Client: The target is a ketopantoate reductase C-terminal domain-containing protein from Actinomycetes, possibly just one domain of it: MWHKWVFISAATVITCLAQATVGEVAGVPGGREFAAAVLKEPAAVSGAAGHPLSEAAHAGLLATLSQQGSPFAPSMYRDVAQGRPTEVDHVLASLAAQGRRYGLTTELLDAAVVRLRLHDRHVLAARDQH

My starting design is an 81-residue minibinder: SDEELRERYRREIIDYVKKNHGDLIRKYRNDPSFLEFLRTLIEELVLFFGNEDDDDFYDELSDEDEEFADEIFLELIEYYQ

A model of the two together, with the target as the first chain:
Amino acid sequence: MWHKWVFISAATVITCLAQATVGEVAGVPGGREFAAAVLKEPAAVSGAAGHPLSEAAHAGLLATLSQQGSPFAPSMYRDVAQGRPTEVDHVLASLAAQGRRYGLTTELLDAAVVRLRLHDRHVLAARDQH
Amino acid sequence: SDEELRERYRREIIDYVKKNHGDLIRKYRNDPSFLEFLRTLIEELVLFFGNEDDDDFYDELSDEDEEFADEIFLELIEYYQ
């Protein structure tokens, strides 16, 4: 459960802020460092919640999230690309709320939440005009 | 056919994992936290190759997809034994 939440949240933040797949992000200068910085936030929340990732699990997640050439993109990234509403509140906003309970700062996660909430607002506005 | 498509996905997932995580699997195959990560990765790859647009974080895998992911996981662990 916590591994999935950390993985999906990190992948979603990376791809939705960059508007690109994991592999595309990893291929640009600074992209792998960006992915590493993003992963630290949900990993820290998981640790504070009593579910720390081992060094091995963290390394595995980072390898996945910074693999150059990977076509991987989570479902929420695909929702954005297809103009569909997202589950940002259930996945990312809820994780950020857990972080705040523990006194953690999750700036990249928060930025993605704002970006995705704006996406959802625009999708809903477009539906109301038709 | 469905059997040919599923076998193609199995090969693609296994090849991806061997290429990108093989050294980590050899090193950490007895670490329960790493094994849980590996199971999670395989499940997400099964969903990704299935082209399921409606899959989300909250839904459990279908029994068929769970079984498929378990088969892939066991094949990888056996390979790195």
């Amino acid at each position: 459960m916590w591994h999935k939440w950390v993985f999906i949240s990190a992948a979603t933040v990376i791809t939705c802020l960059a508007q690109a797949t994991v592999g595309e992000v990893a291929g640009v200068p600074g992209g792998r460092e960006f992915a590493a910085a993003v992963l630290k936030e949900p990993a820290a929340v998981s640790g504070a919640a009593g579910h720390p990732l081992s060094e091995a699990a963290h390394a595995g997640l980072l390898a996945t999230l910074s693999q150059q050439g990977s076509p991987f993109a989570p479902s929420m990234y695909r929702d954005v690309a297809q103009g569909r509403p997202t589950e940002v509140d259930h996945v990312l906003a809820s994780l950020a709320a857990q972080g705040r309970r523990y006194g953690l700062t999750t700036e990249l996660l928060d930025a993605a939440v704002v970006r995705l909430r704006l996406h959802d607002r625009h999708v809903l506005a477009a539906r109301d005009q038709h | 056919s469905d059997e040919e498509l599923r076998e193609r996905y199995r090969r693609e997932i296994i090849d991806y994992v061997k290429k990108n995580h093989g050294d980590l699997i050899r090193k950490y195959r007895n670490d329960p936290s790493f094994l849980e990560f590996l199971r999670t990765l395989i499940e997400e790859l099964v969903l990704f190759f299935g082209n399921e647009d409606d899959d989300d974080f909250y839904d459990e895998l279908s029994d068929e997809d769970e079984e498929f992911a378990d088969e892939i996981f066991l094949e990888l662990i056996e390979y790195y034994q």

Where does it sit?

Consultant: The structures and binding effects discussed here are all computed, not measured. The binder's first two helices cover the target's helical stretch from Ala56 to Thr64 and reach its His3, Lys4 and Phe7. The binder loop that follows runs toward the target's Ser75, Glu87 and His90.

Client: What happens with the substitutions His21 to Leu and Leu24 to Ser, in the binder's first helix?

Consultant: Predicted binding is about the same. Leu21 touches target Gly60 but gives up histidine's contact with Ala63 and hydrogen bond to Thr64, while the smaller Ser24 loses target Ala59. These losses don't explain the unchanged outcome. The starting design remains the current lead.

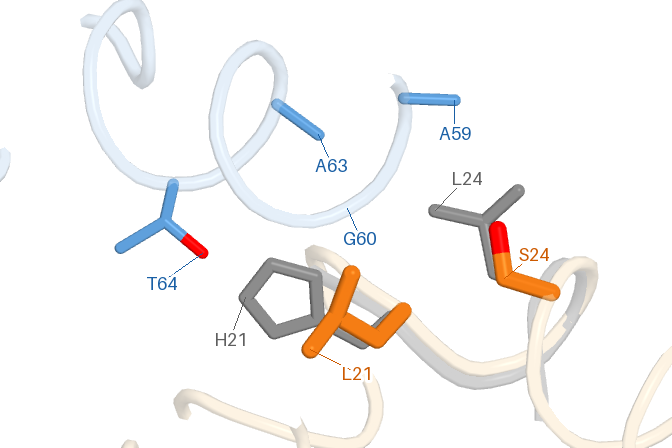
His21 to Leu and Leu24 to Ser near target Ala59, Gly60, Ala63 and Thr64, with old side chains gray, new ones orange and target residues blue. Dashes in these pictures mark polar contacts in a single prediction; the text follows the consensus of the predictions, so the two can differ.

Client: And Asp53 to Glu, in the loop?

Consultant: It is predicted to be harmless, with no gain to keep. The side chain lengthens and stays negative, and neither version makes a lasting contact with the target.

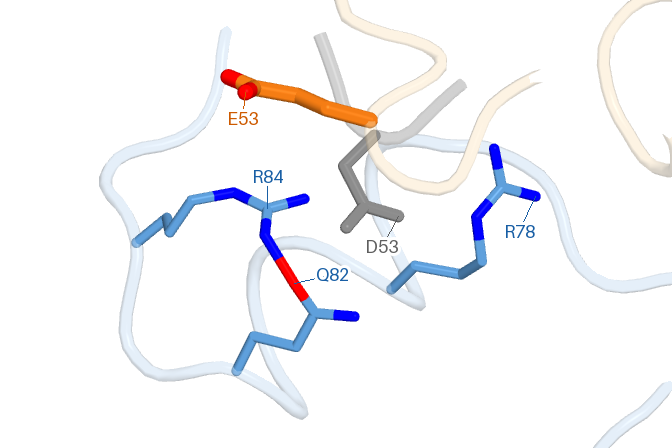
Asp53 to Glu, with target Arg78, Gln82 and Arg84.

Client: What about Phe37 to Tyr with Phe48 to His, in the second helix?

Consultant: The modelled interaction hardly changes, so neither is kept. Tyr37 still lies against target Ala57, Gly60 and Leu61, and adds hydrogen bonds to Thr64 and the Gly60 backbone. Position 48 trades target Phe72 for Pro71. The new bonds may bring little, or His48 may offset them.

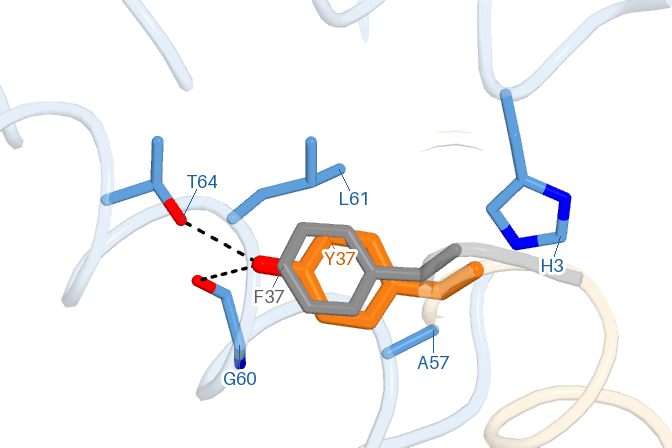
Phe37 to Tyr, with target Ala57, Gly60, Leu61 and Thr64.

Client: Ser33 to His and Glu36 to Leu, early in that helix?

Consultant: Predicted binding is weaker, and the pair is dropped. In the current lead, Ser33 hydrogen-bonds to target His3 and Ser54, and Glu36 rests against His3. The variant cannot be placed reliably, so its contacts are unknown, and either substitution could be responsible.

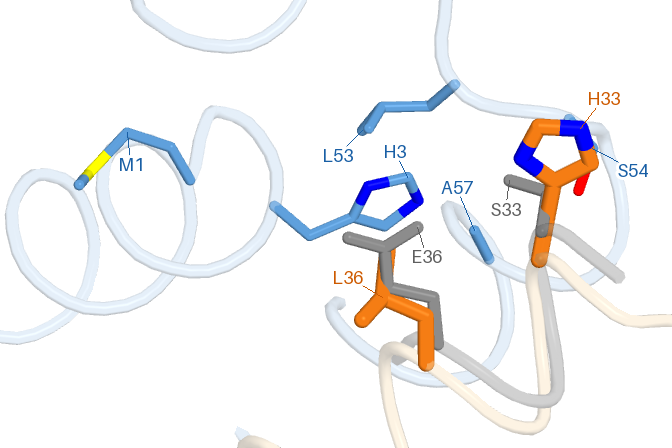
Ser33 to His and Glu36 to Leu, with target His3, Ser54 and Ala57.

Client: How does Thr40 to Asp fare?

Consultant: It is predicted to be neutral and isn't kept. Thr40 leans on target Lys4, whereas Asp40 only grazes His3 and Lys4, and binder Phe57 loses its backbone hydrogen bond to Lys4. Placing an acid near a lysine doesn't guarantee a salt bridge.

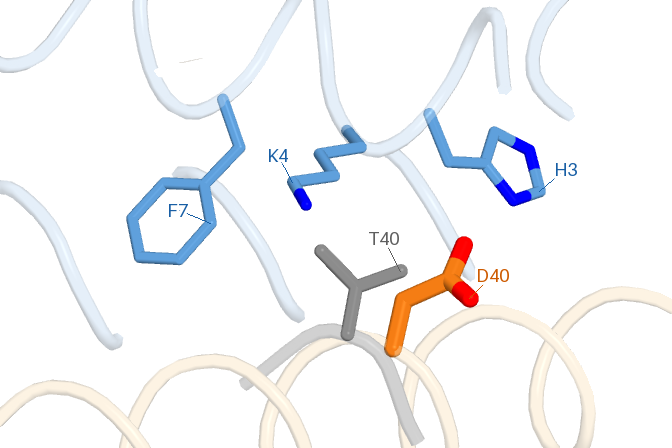
Thr40 to Asp, with target His3, Lys4 and Phe7.

Client: Asp31 to Leu together with Glu36 to Val?

Consultant: This variant is predicted to bind more weakly, so the current lead stands. Greasy side chains replace acids that touch target Ala56 and His3, respectively, and the new binding position is uncertain. Position 36 is again involved, though not isolated.

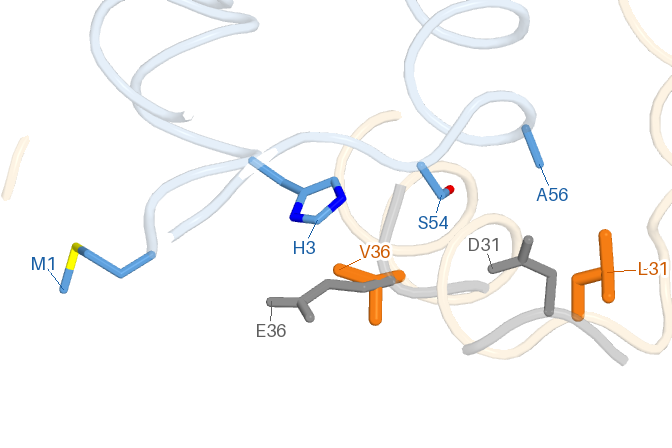
Asp31 to Leu and Glu36 to Val, with target His3, Ser54 and Ala56.

Client: Next, Phe37 to Val and Asp54 to Asn?

Consultant: Predicted binding is stronger, and this becomes the current lead. Val37 keeps the ring's contacts with target Ala57, Gly60 and Leu61 and adds His3. Asn54 hydrogen-bonds to target Arg78, where aspartate had no lasting partner. Binder Leu41 now reaches target Thr64, and binder Asp56 takes over from Phe57 against target Ile8. A smaller residue at 37 may let the helix settle better, but the credit belongs to the pair.

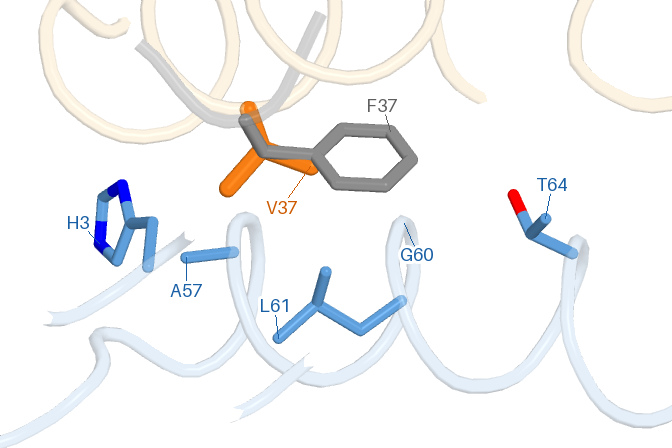
Phe37 to Val, with target His3, Ala57, Gly60 and Leu61.

Client: What of Lys19 to Leu with Tyr28 to Val, in the first helix?

Consultant: The modelled interaction gets much weaker, and both are discarded. Lys19 only brushes target Gln67, while Tyr28 covers target Ala56. Losing that ring is a plausible cause, but the variant has no dependable placement and Leu19 may contribute.

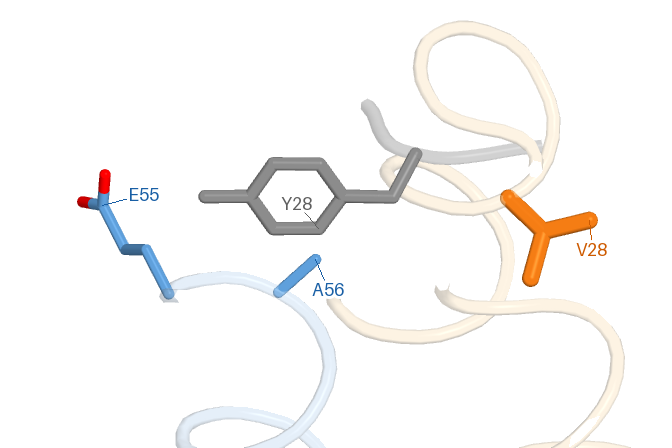
Tyr28 to Val near target Glu55 and Ala56, with the variant laid onto the earlier design's pose.

Client: And Tyr28 to Phe with Glu36 to Arg?

Consultant: Together they are predicted to be harmful, so the current lead stays. Phe28 still meets target Ala56 and Arg36 still meets target His3, so the contacts explain little. Reversing the charge near target His3 and Lys4 could be costly, as could removing the tyrosine hydroxyl.

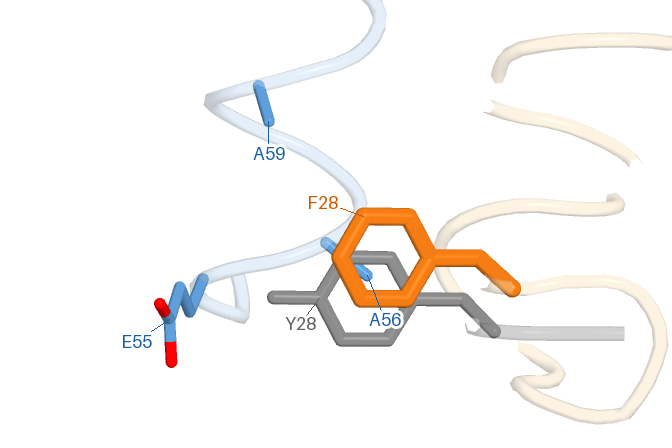
Tyr28 to Phe, with target Glu55, Ala56 and Ala59.

Client: What does Glu36 to Leu do alone?

Consultant: Predicted binding is weaker, and glutamate stays. Leu36 still touches target His3, but binder Asp56 loses its contact with target Ile8 and backbone hydrogen bonding with Ser75. Every variant replacing Glu36 has fared worse, which suggests that an acid suits the neighbourhood of target His3 and Lys4.

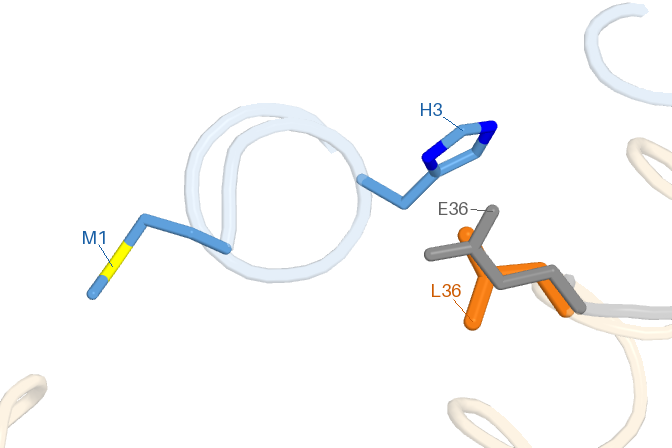
Glu36 to Leu, with target Met1 and His3.

Client: How about Val37 to Ile and Phe48 to Leu?

Consultant: The pair is predicted to bind more weakly and is set aside. Ile37 keeps target His3, Ala57 and Leu61 but loses Gly60. Leu48 leaves target Pro71 and merely skims Arg78, and binder Ser33 loses its hydrogen bond to target Ser54. Either the extra bulk at 37 or the missing ring at 48 might disturb the helix's fit.

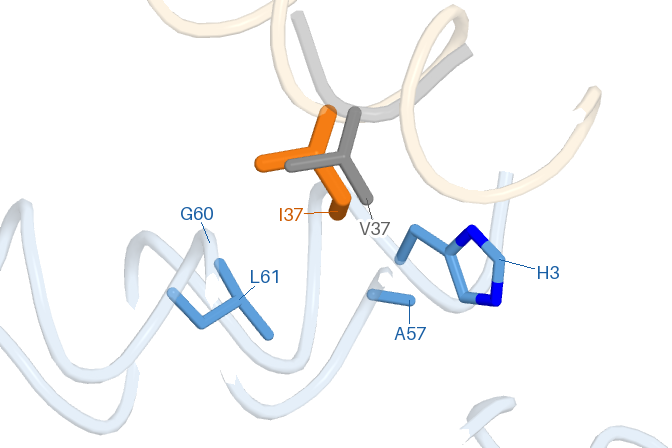
Val37 to Ile, with target His3, Ala57, Gly60 and Leu61.

Client: Tyr16 to Asn, in the first helix?

Consultant: The modelled interaction gets much stronger, making this the current lead. Tyrosine rests on target Ser70, whereas asparagine hydrogen-bonds to target Gln67. Binder His21 also gains contact with target Gly60 and Ala63. The short amide seems to suit glutamine as a partner and may let the helix sit closer.

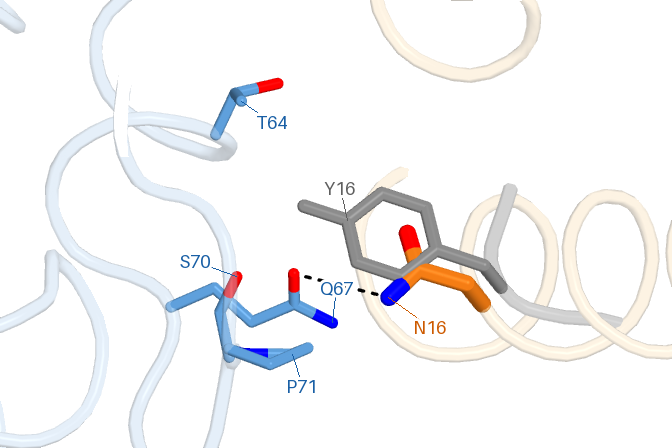
Tyr16 to Asn, with target Thr64, Gln67, Ser70 and Pro71.

Client: What if Asn16 to Tyr is combined with Asn54 to Gly?

Consultant: Predicted binding is far weaker, so both asparagines remain. Tyr16 touches target Gln67 without the hydrogen bond. Gly54 loses the bond to target Arg78 and only glances off it and Ser75. The previous variant implicates position 16, though a more flexible loop may add to the loss.

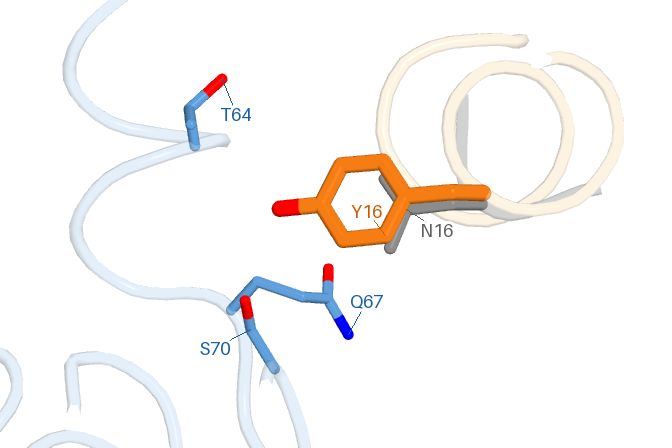
Asn16 to Tyr, with target Thr64, Gln67 and Ser70.

Client: And Phe49 to Tyr in the second helix, with Phe68 to Leu in the third?

Consultant: These are predicted to be helpful, and both enter the current lead. Neither phenylalanine has a lasting target contact, nor does Leu68, and Tyr49 only brushes target Pro71. Binder Leu41 gains target Leu61, while binder Asn54 loses its bond to target Arg78. The direct contacts don't explain the gain, which may come from a shift within the binder.

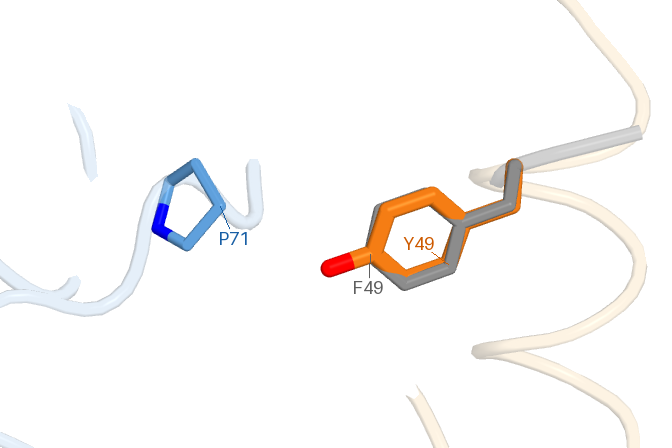
Phe49 to Tyr, with target Pro71.

Client: What about Thr40 to Ile?

Consultant: Predicted binding is essentially unchanged, so threonine stays. Ile40 keeps target Lys4 and adds His3, and binder Glu36 gains a hydrogen bond to His3, but binder Leu41 loses target Leu61. Having accepted both an acid and a hydrophobic residue, position 40 looks tolerant.

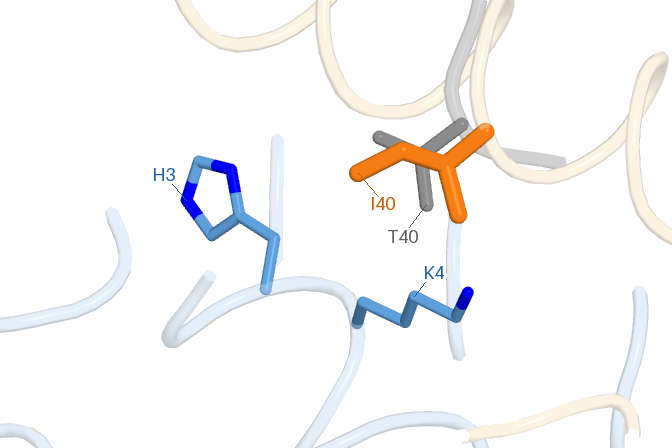
Thr40 to Ile, with target His3 and Lys4.

Client: Phe48 to Asp along with Asp55 to Gln?

Consultant: The modelled interaction gets weaker, and neither is adopted. Asp48 keeps target Phe72 and forms a salt bridge with Arg78, but loses Pro71. Gln55 removes a negative charge near target Glu87, yet binder Asp56 now sits near that acid and loses target Ile8 and its backbone bonds to Lys4 and Ser75. The loop's rearrangement may outweigh the salt bridge.

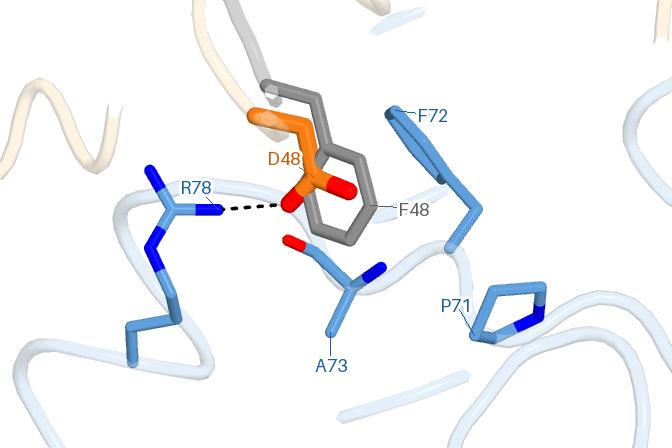
Phe48 to Asp, with target Pro71, Phe72 and Arg78.

Client: And Phe48 to His with Phe57 to Gly?

Consultant: This variant is predicted to bind much more weakly and is dropped. His48 keeps target Pro71 but loses Phe72. Gly57 gives up the ring's contacts with target Trp5 and Val91 and the backbone bond to Lys4, while binder Leu41 loses target Phe7 and Leu61. His48 appeared earlier in a neutral pair, so the lost ring at 57 is the likelier cause, though it isn't isolated.

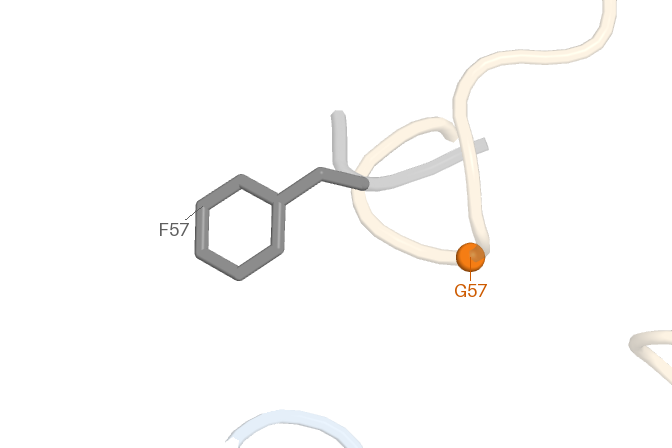
Phe57 to Gly, with the old binder laid onto the new pose and no target residue close enough to be drawn.

Client: Which design is best overall?

Consultant: The current lead, with Tyr16 to Asn, Phe37 to Val, Phe49 to Tyr, Asp54 to Asn and Phe68 to Leu. Its predicted binding is far stronger than the starting design's, and its interface is modelled with confidence: SDEELRERYRREIIDNVKKNHGDLIRKYRNDPSFLEVLRTLIEELVLFYGNEDNDDFYDELSDEDEELADEIFLELIEYYQ

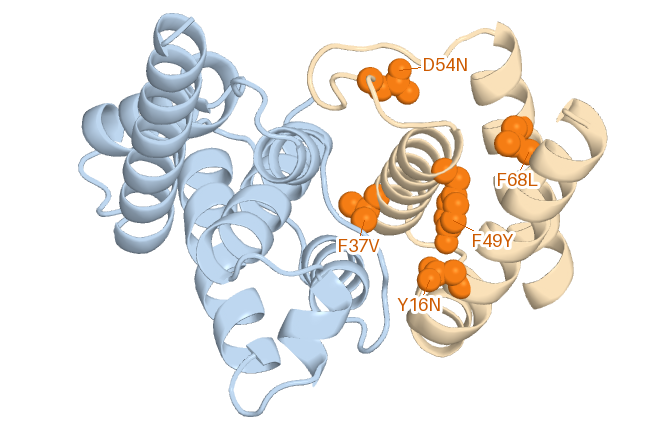
The whole final complex, with the target pale blue, the binder pale orange and side chains that differ from the start as orange spheres.

Client: So what does this target want from a binder?

Consultant: The predictions favor a short amide at binder position 16, joining Asn20 in hydrogen bonding to target Gln67. That is the clearest gain from a single substitution. They also favor compact hydrophobic contact over target Ala57, Gly60 and Leu61 from binder Val37, with Leu41 beside it reaching target Phe7, Leu61 and Thr64.

Around target His3 and Lys4, the best design has acids: Glu36, and Glu44 in a salt bridge with Lys4. Binder Ser33 hydrogen-bonds to target Ser54, and binder Asp56 ties the loop to target Lys4 and Ser75. Aromatic rings appear useful at 28 over target Ala56, at 48 over Pro71 and Phe72, and at 57 over Trp5 and Val91, although that evidence comes from paired substitutions.

Binder positions 40 and 53 tolerate the changes tried. The predictions argue against tyrosine at 16, replacing Glu36, shrinking the rings at 28 or 57, and pursuing a new salt bridge at the expense of the loop's existing contacts.